Nanobody design review: methylated-DNA--[protein]-cysteine S-methyltransferase

The starting design is a 122-residue nanobody that meets its target, a methylated-DNA--[protein]-cysteine S-methyltransferase from an Acidobacteriota bacterium, with all three CDR loops and some framework. Structures and binding outcomes here are all computed, not measured. Numbering is sequential along each chain, with no antibody scheme.

Target: MSNRDRLRVGFARADLPSVRFSSLRSPVGQIFFSMSDCGLYDVTFGVRRDAEYRRLMGRRAHKVWRDDDGLRDVHDEFVAYFGGHSFTFLVPTDLRGVTPFVGKVLRMVKAVSFGSVTSYGLLARQLGHPRAGRAVGSALGRNPVPIVIPCHRIVRSTGEVGGYIGGNLVKRALLDIEGYRASGVRGR

Starting design: QVQLQESGGGLVQAGGSLRLSCAASGRTDIIDIMGWFRQAPGKEREFVAAVFLLLGRTYNADSVKGRFTISRDNAKNTVSLQMNSLKPEDTAVYYCAAIGLIGSGGRSETYWGQGTQVTVSS

Here is the predicted structure of the unmutated complex.
């Protein structure tokens, strides 16, 4: 949405949160993350500079600024996760802007424990829609806070992670960090 | 745009070794992961090995663990694949891949090289 379009909508930009952000170097690349007044709002890979992240977030937030000290607790949760021992994120999440269906899927995914997996089909059954595996997969692709909402823990019923295209390498690396391989991973 | 140039392929006897190299040029600042895939005739392209460029974490397919080692030289935007104890089953076209992660949600863009032939004779 262009700046002109935001001005014509009037109050739509006023509804966007203000967010603070920080970043960390990780085994899966540079990670930027941002916090609203309600919780963790965004987690992004593949961005290297603050200006680039501010530009990306400018479409979803009213103000965007770096605050390493104010976000140290969240930064330290990521560091603890990448340490490779069992860990549960305590930071609340802010899922505004996702559809009700996506929100429902992501809240169920949040319950999948470190080092464990479930399947698209099982998750679809738990939603009361046993044939909705593709819709679950689509919803997982709309996760604004990967890692913290652990969409990487959702695999095929065979235990397969999927192909080796792009984000699946990150998914495989996250599962490897969590020690998931001997009990059900059928990597290709 | 990202351009990839593979080198080092060829013919080798079973049990031998080869070293593949891949040099990236162009918009190399957008690359997060570099790796190798391979495709044998009549088969789907399969993952071989990758390295996350920032901290150097590597990941290998099970079929090549202990035999193949991926390494990186970030200053030269190159990755190499040392292939030891080669088997006829390793015969394939080997493709270098560069992967740029895009935002949240696991989106990415993949750039491919033209491929280099590796043939392992018995």
């Amino acid at each position: 949405m262009s700046n002109r379009d935001r001005l014509r909508v009037g109050f739509a930009r006023a509804d966007l949160p203000s967010v603070r952000f920080s970043s960390l170097r990780s085994p899966v690349g540079q990670i930027f993350f941002s916090m609203s007044d309600c919780g963790l709002y965004d987690v992004t890979f593949g961005v290297r500079r603050d200006a680039e992240y501010r530009r990306l977030m400018g479409r979803r937030a009213h103000k965007v600024w770096r605050d390493d000290d104010g976000l140290r607790d969240v930064h330290d949760e990521f560091v603890a996760y990448f340490g490779g021992h069992s860990f549960t994120f305590l930071v609340p999440t802010d899922l505004r802007g996702v559809t009700p269906f996506v929100g429902k899927v992501l809240r169920m995914v949040k319950a999948v424990s470190f080092g464990s997996v479930t399947s698209y089909g099982l998750l679809a059954r738990q939603l009361g829609h046993p044939r909705a595996g593709r819709a679950v997969g689509s919803a997982l692709g709309r996760n604004p806070v990967p890692i913290v909402i652990p969409c990487h823990r959702i695999v095929r019923s065979t235990g397969e992670v999927g192909g080796y295209i792009g984000g699946n390498l990150v998914k495989r690396a996250l599962l490897d960090i969590e020690g998931y391989r001997a009990s059900g991973v059928r990597g290709r | 745009q990202v351009q990839l140039q593979e080198s080092g392929g060829g013919l080798v006897q079973a049990g031998g070794s080869l070293r593949l190299s891949c040099a990236a040029s162009g918009r190399t600042d957008i690359i997060d992961i570099m790796g190798w895939f391979r495709q044998a005739p009549g088969k789907e392209r399969e993952f071989v090995a990758a390295v996350f460029l920032l901290l150097g974490r590597t990941y290998n397919a099970d079929s090549v663990k202990g035999r193949f080692t991926i390494s990186r030289d970030n200053a030269k935007n190159t990755v190499s694949l040392q292939m030891n104890s080669l088997k006829p089953e390793d015969t394939a076209v080997y493709y270098c891949a560069a992967i740029g992660l895009i935002g949240s949600g696991g989106r990415s863009e993949t750039y491919w090289g033209q491929g280099t032939q590796v043939t392992v004779s018995s």

CDR1 hydrogen-bonds and forms a salt bridge with target R48. CDR2 lies across target R25 to Q30 and the helix running through L169 to I177. CDR3 reaches target F45, P146, G166 and V170, while framework F37 and F47 rest on target Y164. Each variant is compared with the parent sequence, the best design so far.

The first variant is R107L in CDR3, where the arginine has no steady target contact. Binding is predicted to hold, and the parent sequence stays. The leucine finds no partner either, which probably explains the indifference.

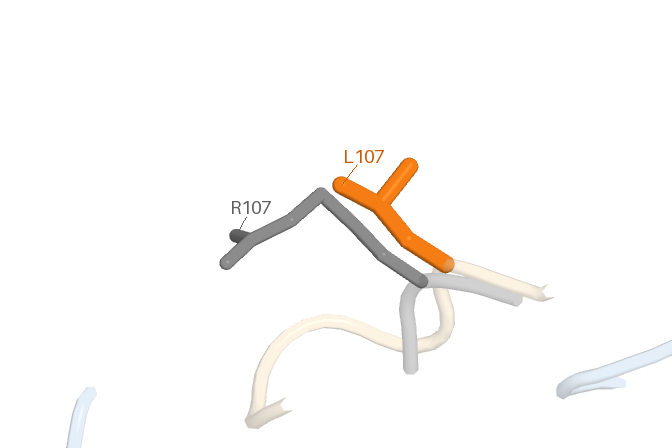
R107L, with no target residue near enough to draw; close-ups show old side chains in gray, new ones in orange and target residues in blue. Here and below, any dashes link polar atoms that lie close in one sampled model; the text follows the consensus of the predictions, so the two can differ.

G106F replaces a CDR3 glycine that only grazes target G167. With it introduced, predicted affinity rises, and this becomes the parent sequence. The ring nestles among target F45, P146, C151, H152, G167, V170 and L174, likely filling a largely nonpolar pocket that glycine leaves empty.

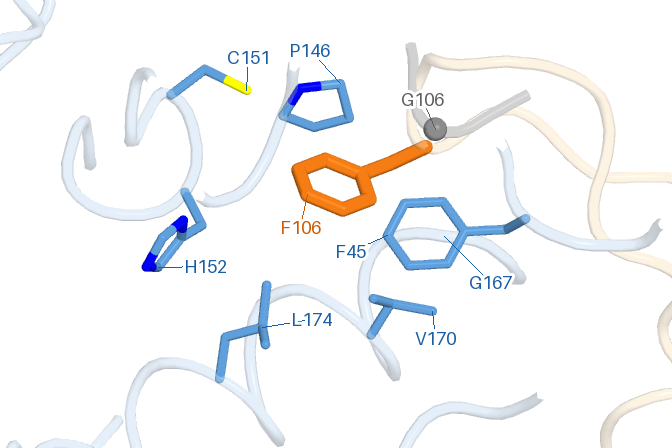
G106F with target F45, P146, C151, H152, G167, V170 and L174.

L55E, R57F and I99V come together. In CDR2, L55 lies on target R25, S26 and P27, and R57 touches target P27 and I177 while pairing with D176. I99 in CDR3 rests on target G166. The swaps yield a binder predicted to grip far less firmly, and are dropped. No reliable pose emerges. Putting charge on a packing site or losing the salt bridge could each be responsible.

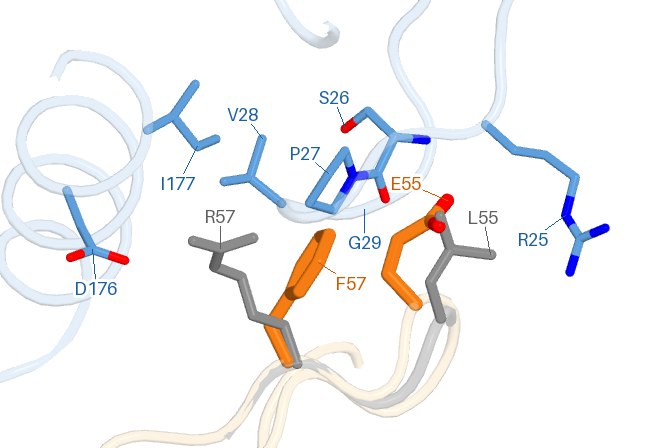
L55E and R57F laid onto the earlier pose, beside target R25 to G29, D176 and I177.

The next variant combines D29F, D32N and L54V. In CDR1, D29 bonds to target R48 through its backbone and D32 through a salt bridge, while L54 in CDR2 covers target R25, G29 and Q30. Predicted binding worsens sharply, so the parent sequence stands. The binder cannot be placed with confidence. Removing two acids near an arginine is a plausible cause, though shortening L54 may also matter.

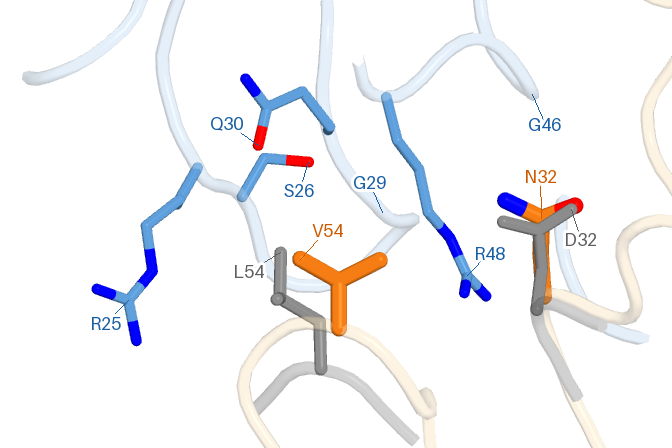
L54V and D32N near target R25, G29, Q30 and R48.

R57Y, G105S and F106G change the arginine paired with target D176, a glycine brushing target F45, and the phenylalanine in the pocket. With these introduced, computed affinity rises, making this the parent sequence. Y57 keeps the packing on target P27 and I177 and hydrogen-bonds to D176. S105 has no steady partner, the pocket empties, and binder L101 and G103 let go of target F45, while binder I30 gains a backbone bond to target R48. Tyrosine may suit this partly nonpolar, partly acidic spot, but the credit belongs to the set.

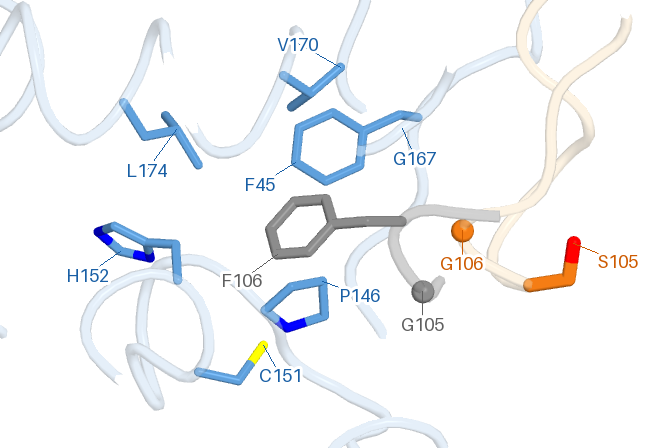
F106G and G105S beside target F45, P146, C151, H152 and V170.

R107L is tried on this new parent sequence, where the arginine still has no stable contact. It yields a binder expected to grip about as firmly, and is not kept. Leucine again engages nothing, suggesting that this side chain lies outside the interface.

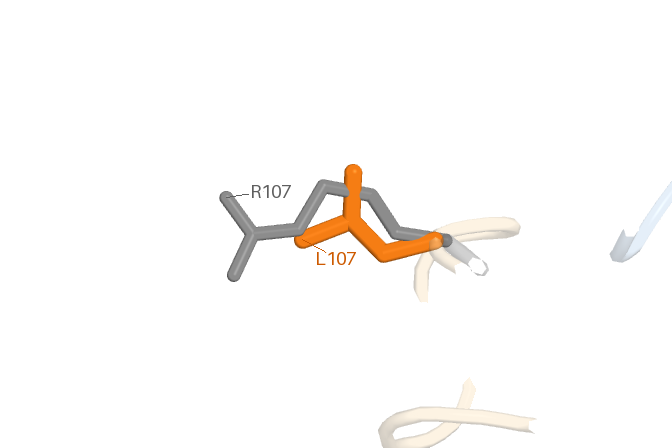
R107L, with no target residue close enough to draw.

F52V shrinks a CDR2 ring that touches target P27, V28, L169, V170 and A173. Predicted binding worsens greatly, and F52 stays. Valine reaches only target V28, and binder Y57 loses its bond to target D176. The ring probably bridges the target's loop and helix, a gap too wide for valine.

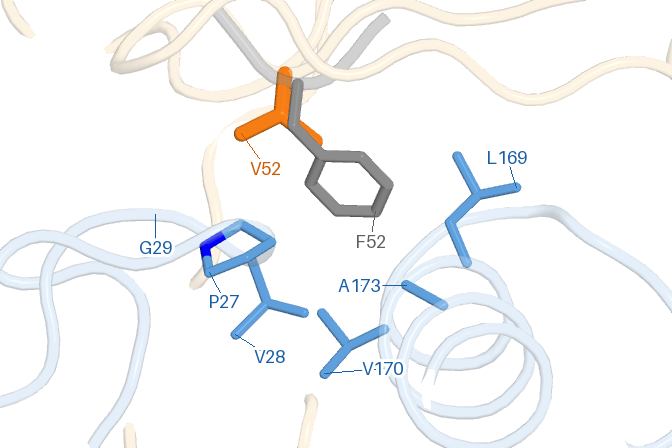
F52V among target P27, V28, L169, V170 and A173.

D29Y, I33Y and L54K alter a backbone partner of target R48, a CDR1 isoleucine on target L169, and the leucine over target R25, G29 and Q30, whose backbone now also bonds to R25. With them introduced, predicted affinity falls steeply, and none is kept. There is no trustworthy pose to inspect. Crowding by tyrosine, or repulsion between the lysine and target R25, might contribute.

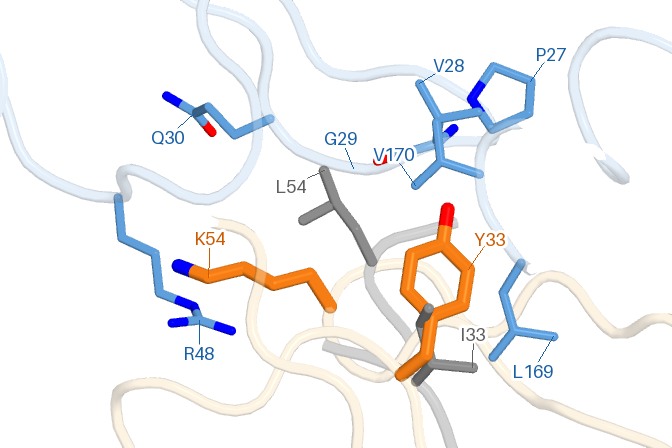
L54K and I33Y near target G29, Q30, R48 and L169.

L55P replaces the leucine lying along target R25, S26 and P27. It yields a binder predicted to grip much less firmly, so L55 remains. Proline keeps target S26 and P27 but misses R25. Binder L54 loses its backbone bond to R25, and binder F52 leaves target P27 and L169. Proline's constrained backbone likely distorts CDR2.

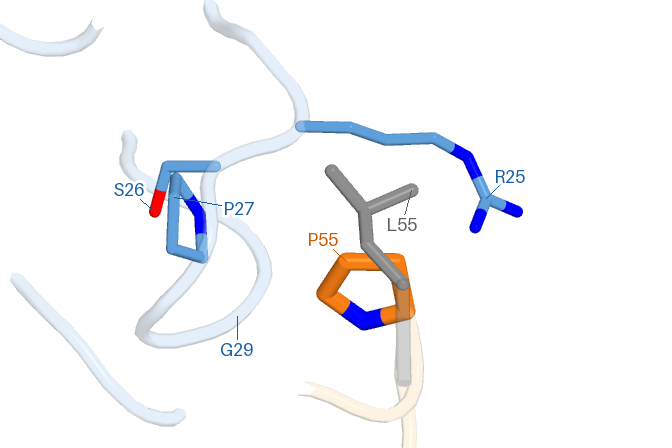
L55P against target R25, S26, P27 and G29.

Y57R, S108A and T110V are made together. Y57 engages target P27, D176 and I177. In CDR3, S108 sits on target G166 and bonds to the backbone of G167, and T110 touches target I165. Modelled binding worsens markedly, leaving the parent sequence unchanged. Arginine regains the D176 salt bridge but misses I177, alanine has no hydroxyl for G167, and valine loses I165. These losses may add up.

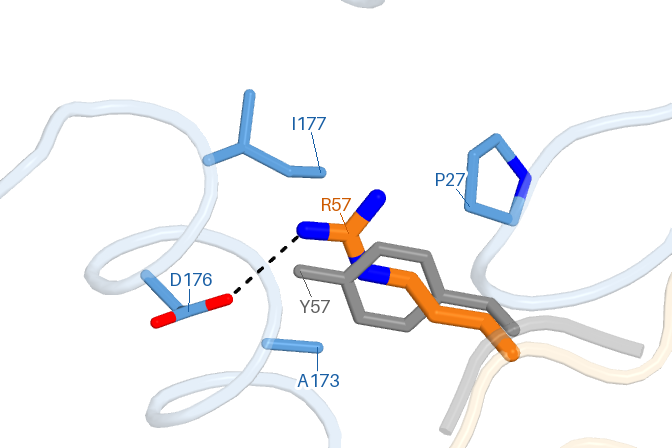
Y57R with target P27, A173, D176 and I177.

Y57L, G106L and S108L put leucine in place of that tyrosine, the glycine skimming target G167, and the serine bonded to it. With these introduced, predicted affinity drops a long way, and they are discarded. L57 touches only target P27, L106 makes no lasting contact, and L108 rests on target G166 and G167 without a hydrogen bond. Nonpolar bulk seems not to replace the two hydroxyls, though no swap is isolated.

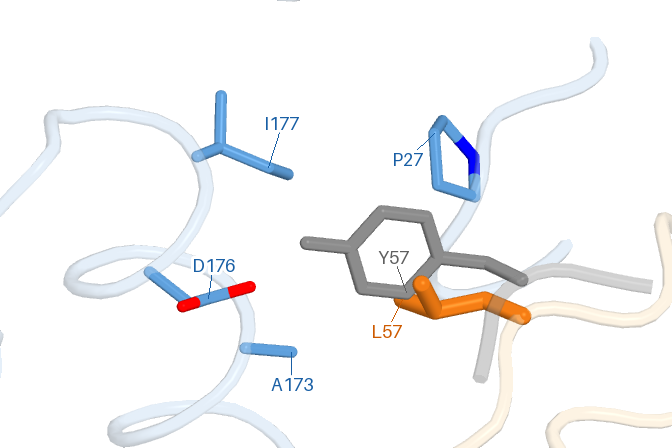
Y57L beside target P27, A173, D176 and I177.

L101S, G103T and T110F all lie in CDR3. L101 presses on target V170, G103 lightly contacts target T44 to V47, and T110 meets target I165. They yield a binder expected to grip less firmly, and are set aside. The pose shifts: S101 bonds to target R48, T103 grazes target L56, and F110 covers target I165 and G166. These contacts apparently do not make up for losing the packing of binder L101 on V170 and binder F52 on target L169.

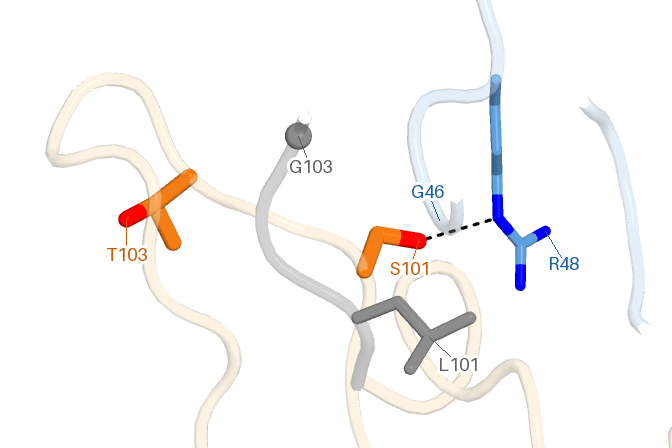
L101S and G103T near target G46 and R48, with the old binder laid onto the new pose.

Y57V changes only the tyrosine spanning target P27, I177 and D176. Binding is predicted to worsen, so tyrosine stays. Valine retains P27 alone, apparently too short for I177 and unable to hydrogen-bond to D176.

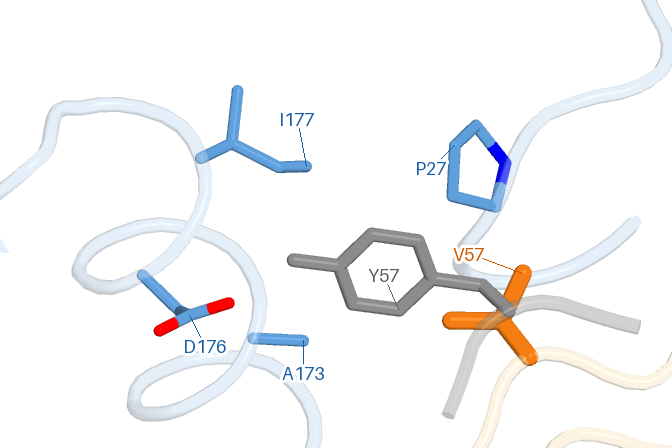
Y57V with target P27, A173, D176 and I177.

Y57N puts a small polar residue at the same site. With it introduced, computed affinity falls, and the parent sequence is retained. Asparagine touches target P27 and bonds to its backbone, but misses D176 and I177. Polarity without reach seems insufficient.

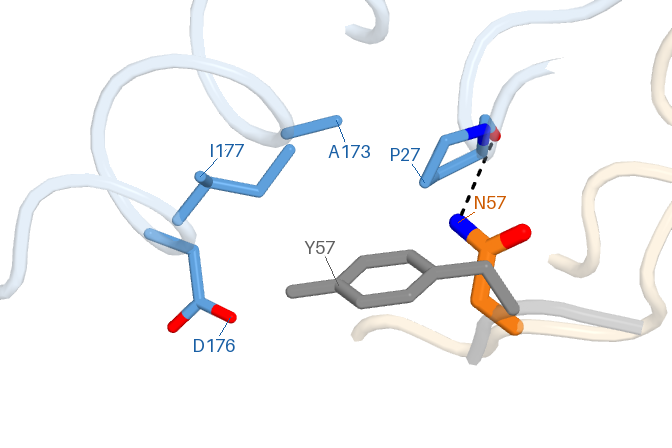
Y57N with target P27, A173, D176 and I177.

I31F, Y57G and Y59R replace a CDR1 residue barely meeting target R48, the tyrosine bonded to target D176, and a second CDR2 tyrosine lying on target R172 and D176. They yield a binder predicted to grip far less firmly, and are not adopted. In a shifted pose, the F31 backbone bonds to R48, R59 pairs with D176 and touches target A173, and G57 has no steady contact. The salt bridge probably cannot offset the lost packing of both rings.

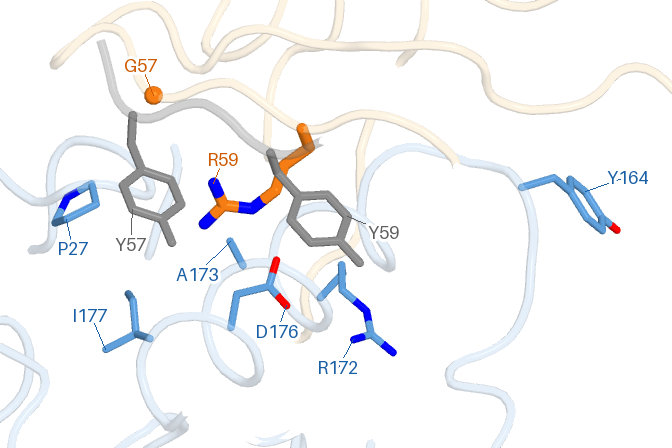
Y59R and Y57G near target P27, R172, A173, D176 and I177.

I30Q, F52N and L101Y change the residue whose backbone bonds to target R48, the ring between the target's loop and helix, and the leucine on target V170. Predicted binding worsens severely, and the parent sequence stands. No dependable pose is found. Given F52V, losing the ring is a likely contributor, although the other swaps may share the blame.

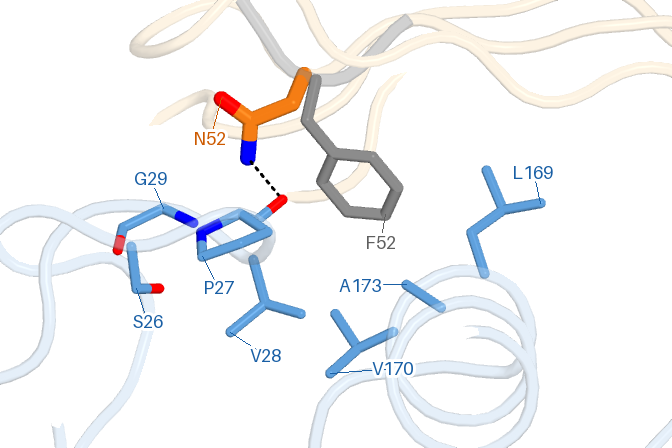
F52N among target P27, V28, L169, V170 and A173.

Y57K, S105G and G106F replace the tyrosine on target P27, D176 and I177, a serine without steady contacts, and the glycine by target G167. With these introduced, predicted affinity falls, and they are not carried forward. F106 refills the pocket at target F45, P146, C151, G167 and V170, and G105 brushes target G141, but lysine keeps only P27. Filling the pocket seems not to cover the loss of Y57 and S105.

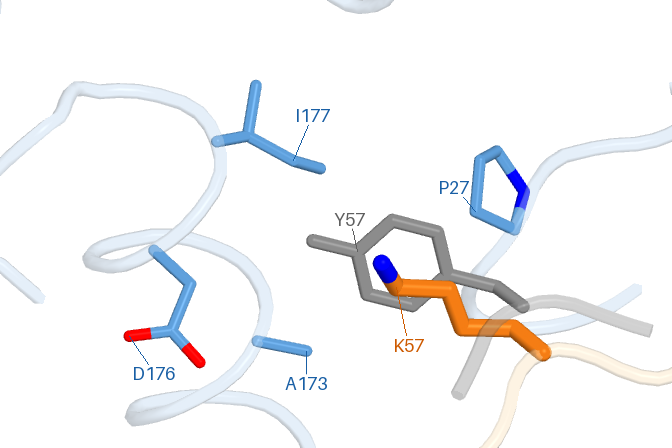
Y57K beside target P27, A173, D176 and I177.

L101N makes the leucine on target V170 polar. It yields a binder predicted to grip less firmly, so L101 is kept. Asparagine finds no steady partner, and binder F52 and F37 lose target L169 and Y164, respectively. The leucine's nonpolar contact likely helps seat the surrounding interface.

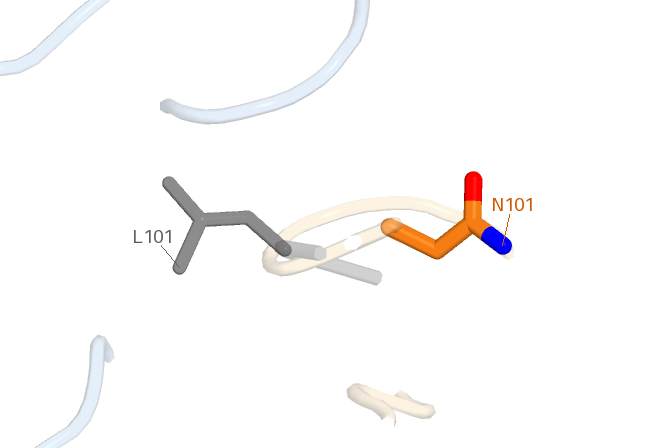
L101N, with the old binder laid onto the new pose and no target residue near enough to draw.

The best design is the variant made by R57Y, G105S and F106G, which differs from the start only by R57Y and G105S. It has a confidently modelled interface and is predicted to bind far better than the starting design.

Final design: QVQLQESGGGLVQAGGSLRLSCAASGRTDIIDIMGWFRQAPGKEREFVAAVFLLLGYTYNADSVKGRFTISRDNAKNTVSLQMNSLKPEDTAVYYCAAIGLIGSSGRSETYWGQGTQVTVSS

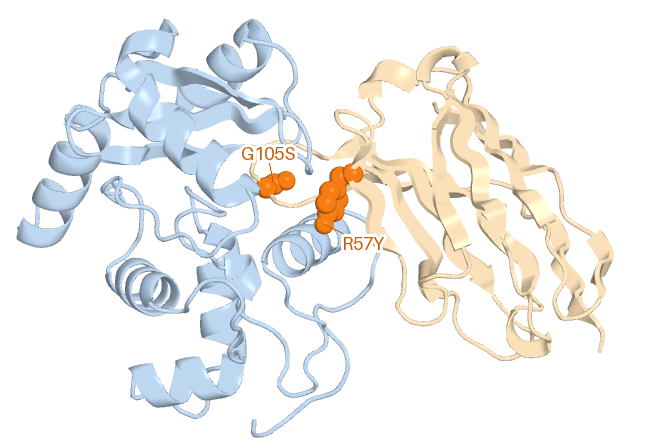
The final complex, with the target pale blue, the binder pale orange and side chains that differ from the start as orange spheres.

Against this target, the predictions favor a well-packed CDR2. Binder position 52 wants a large nonpolar ring between target P27 and V28 and the helix at L169 to A173. Position 55 favors leucine over proline along target R25 to P27. Position 57 does best with tyrosine, which reaches target P27 and I177 while bonding to D176, as valine and asparagine do not. In CDR3, position 101 favors a nonpolar side chain on target V170, while 107 accepts arginine or leucine.

Binder D32 by target R48, L54 by target R25, Y59 on target R172 and S108 on target G167 look worth keeping, though they change only in combinations. Phenylalanine at 106 helps the starting design, but is absent from the best one and untested alongside Y57 and S105. The predictions argue against shrinking the CDR2 aromatics, putting proline at 55, and trading nonpolar packing at 101 for a small polar side chain.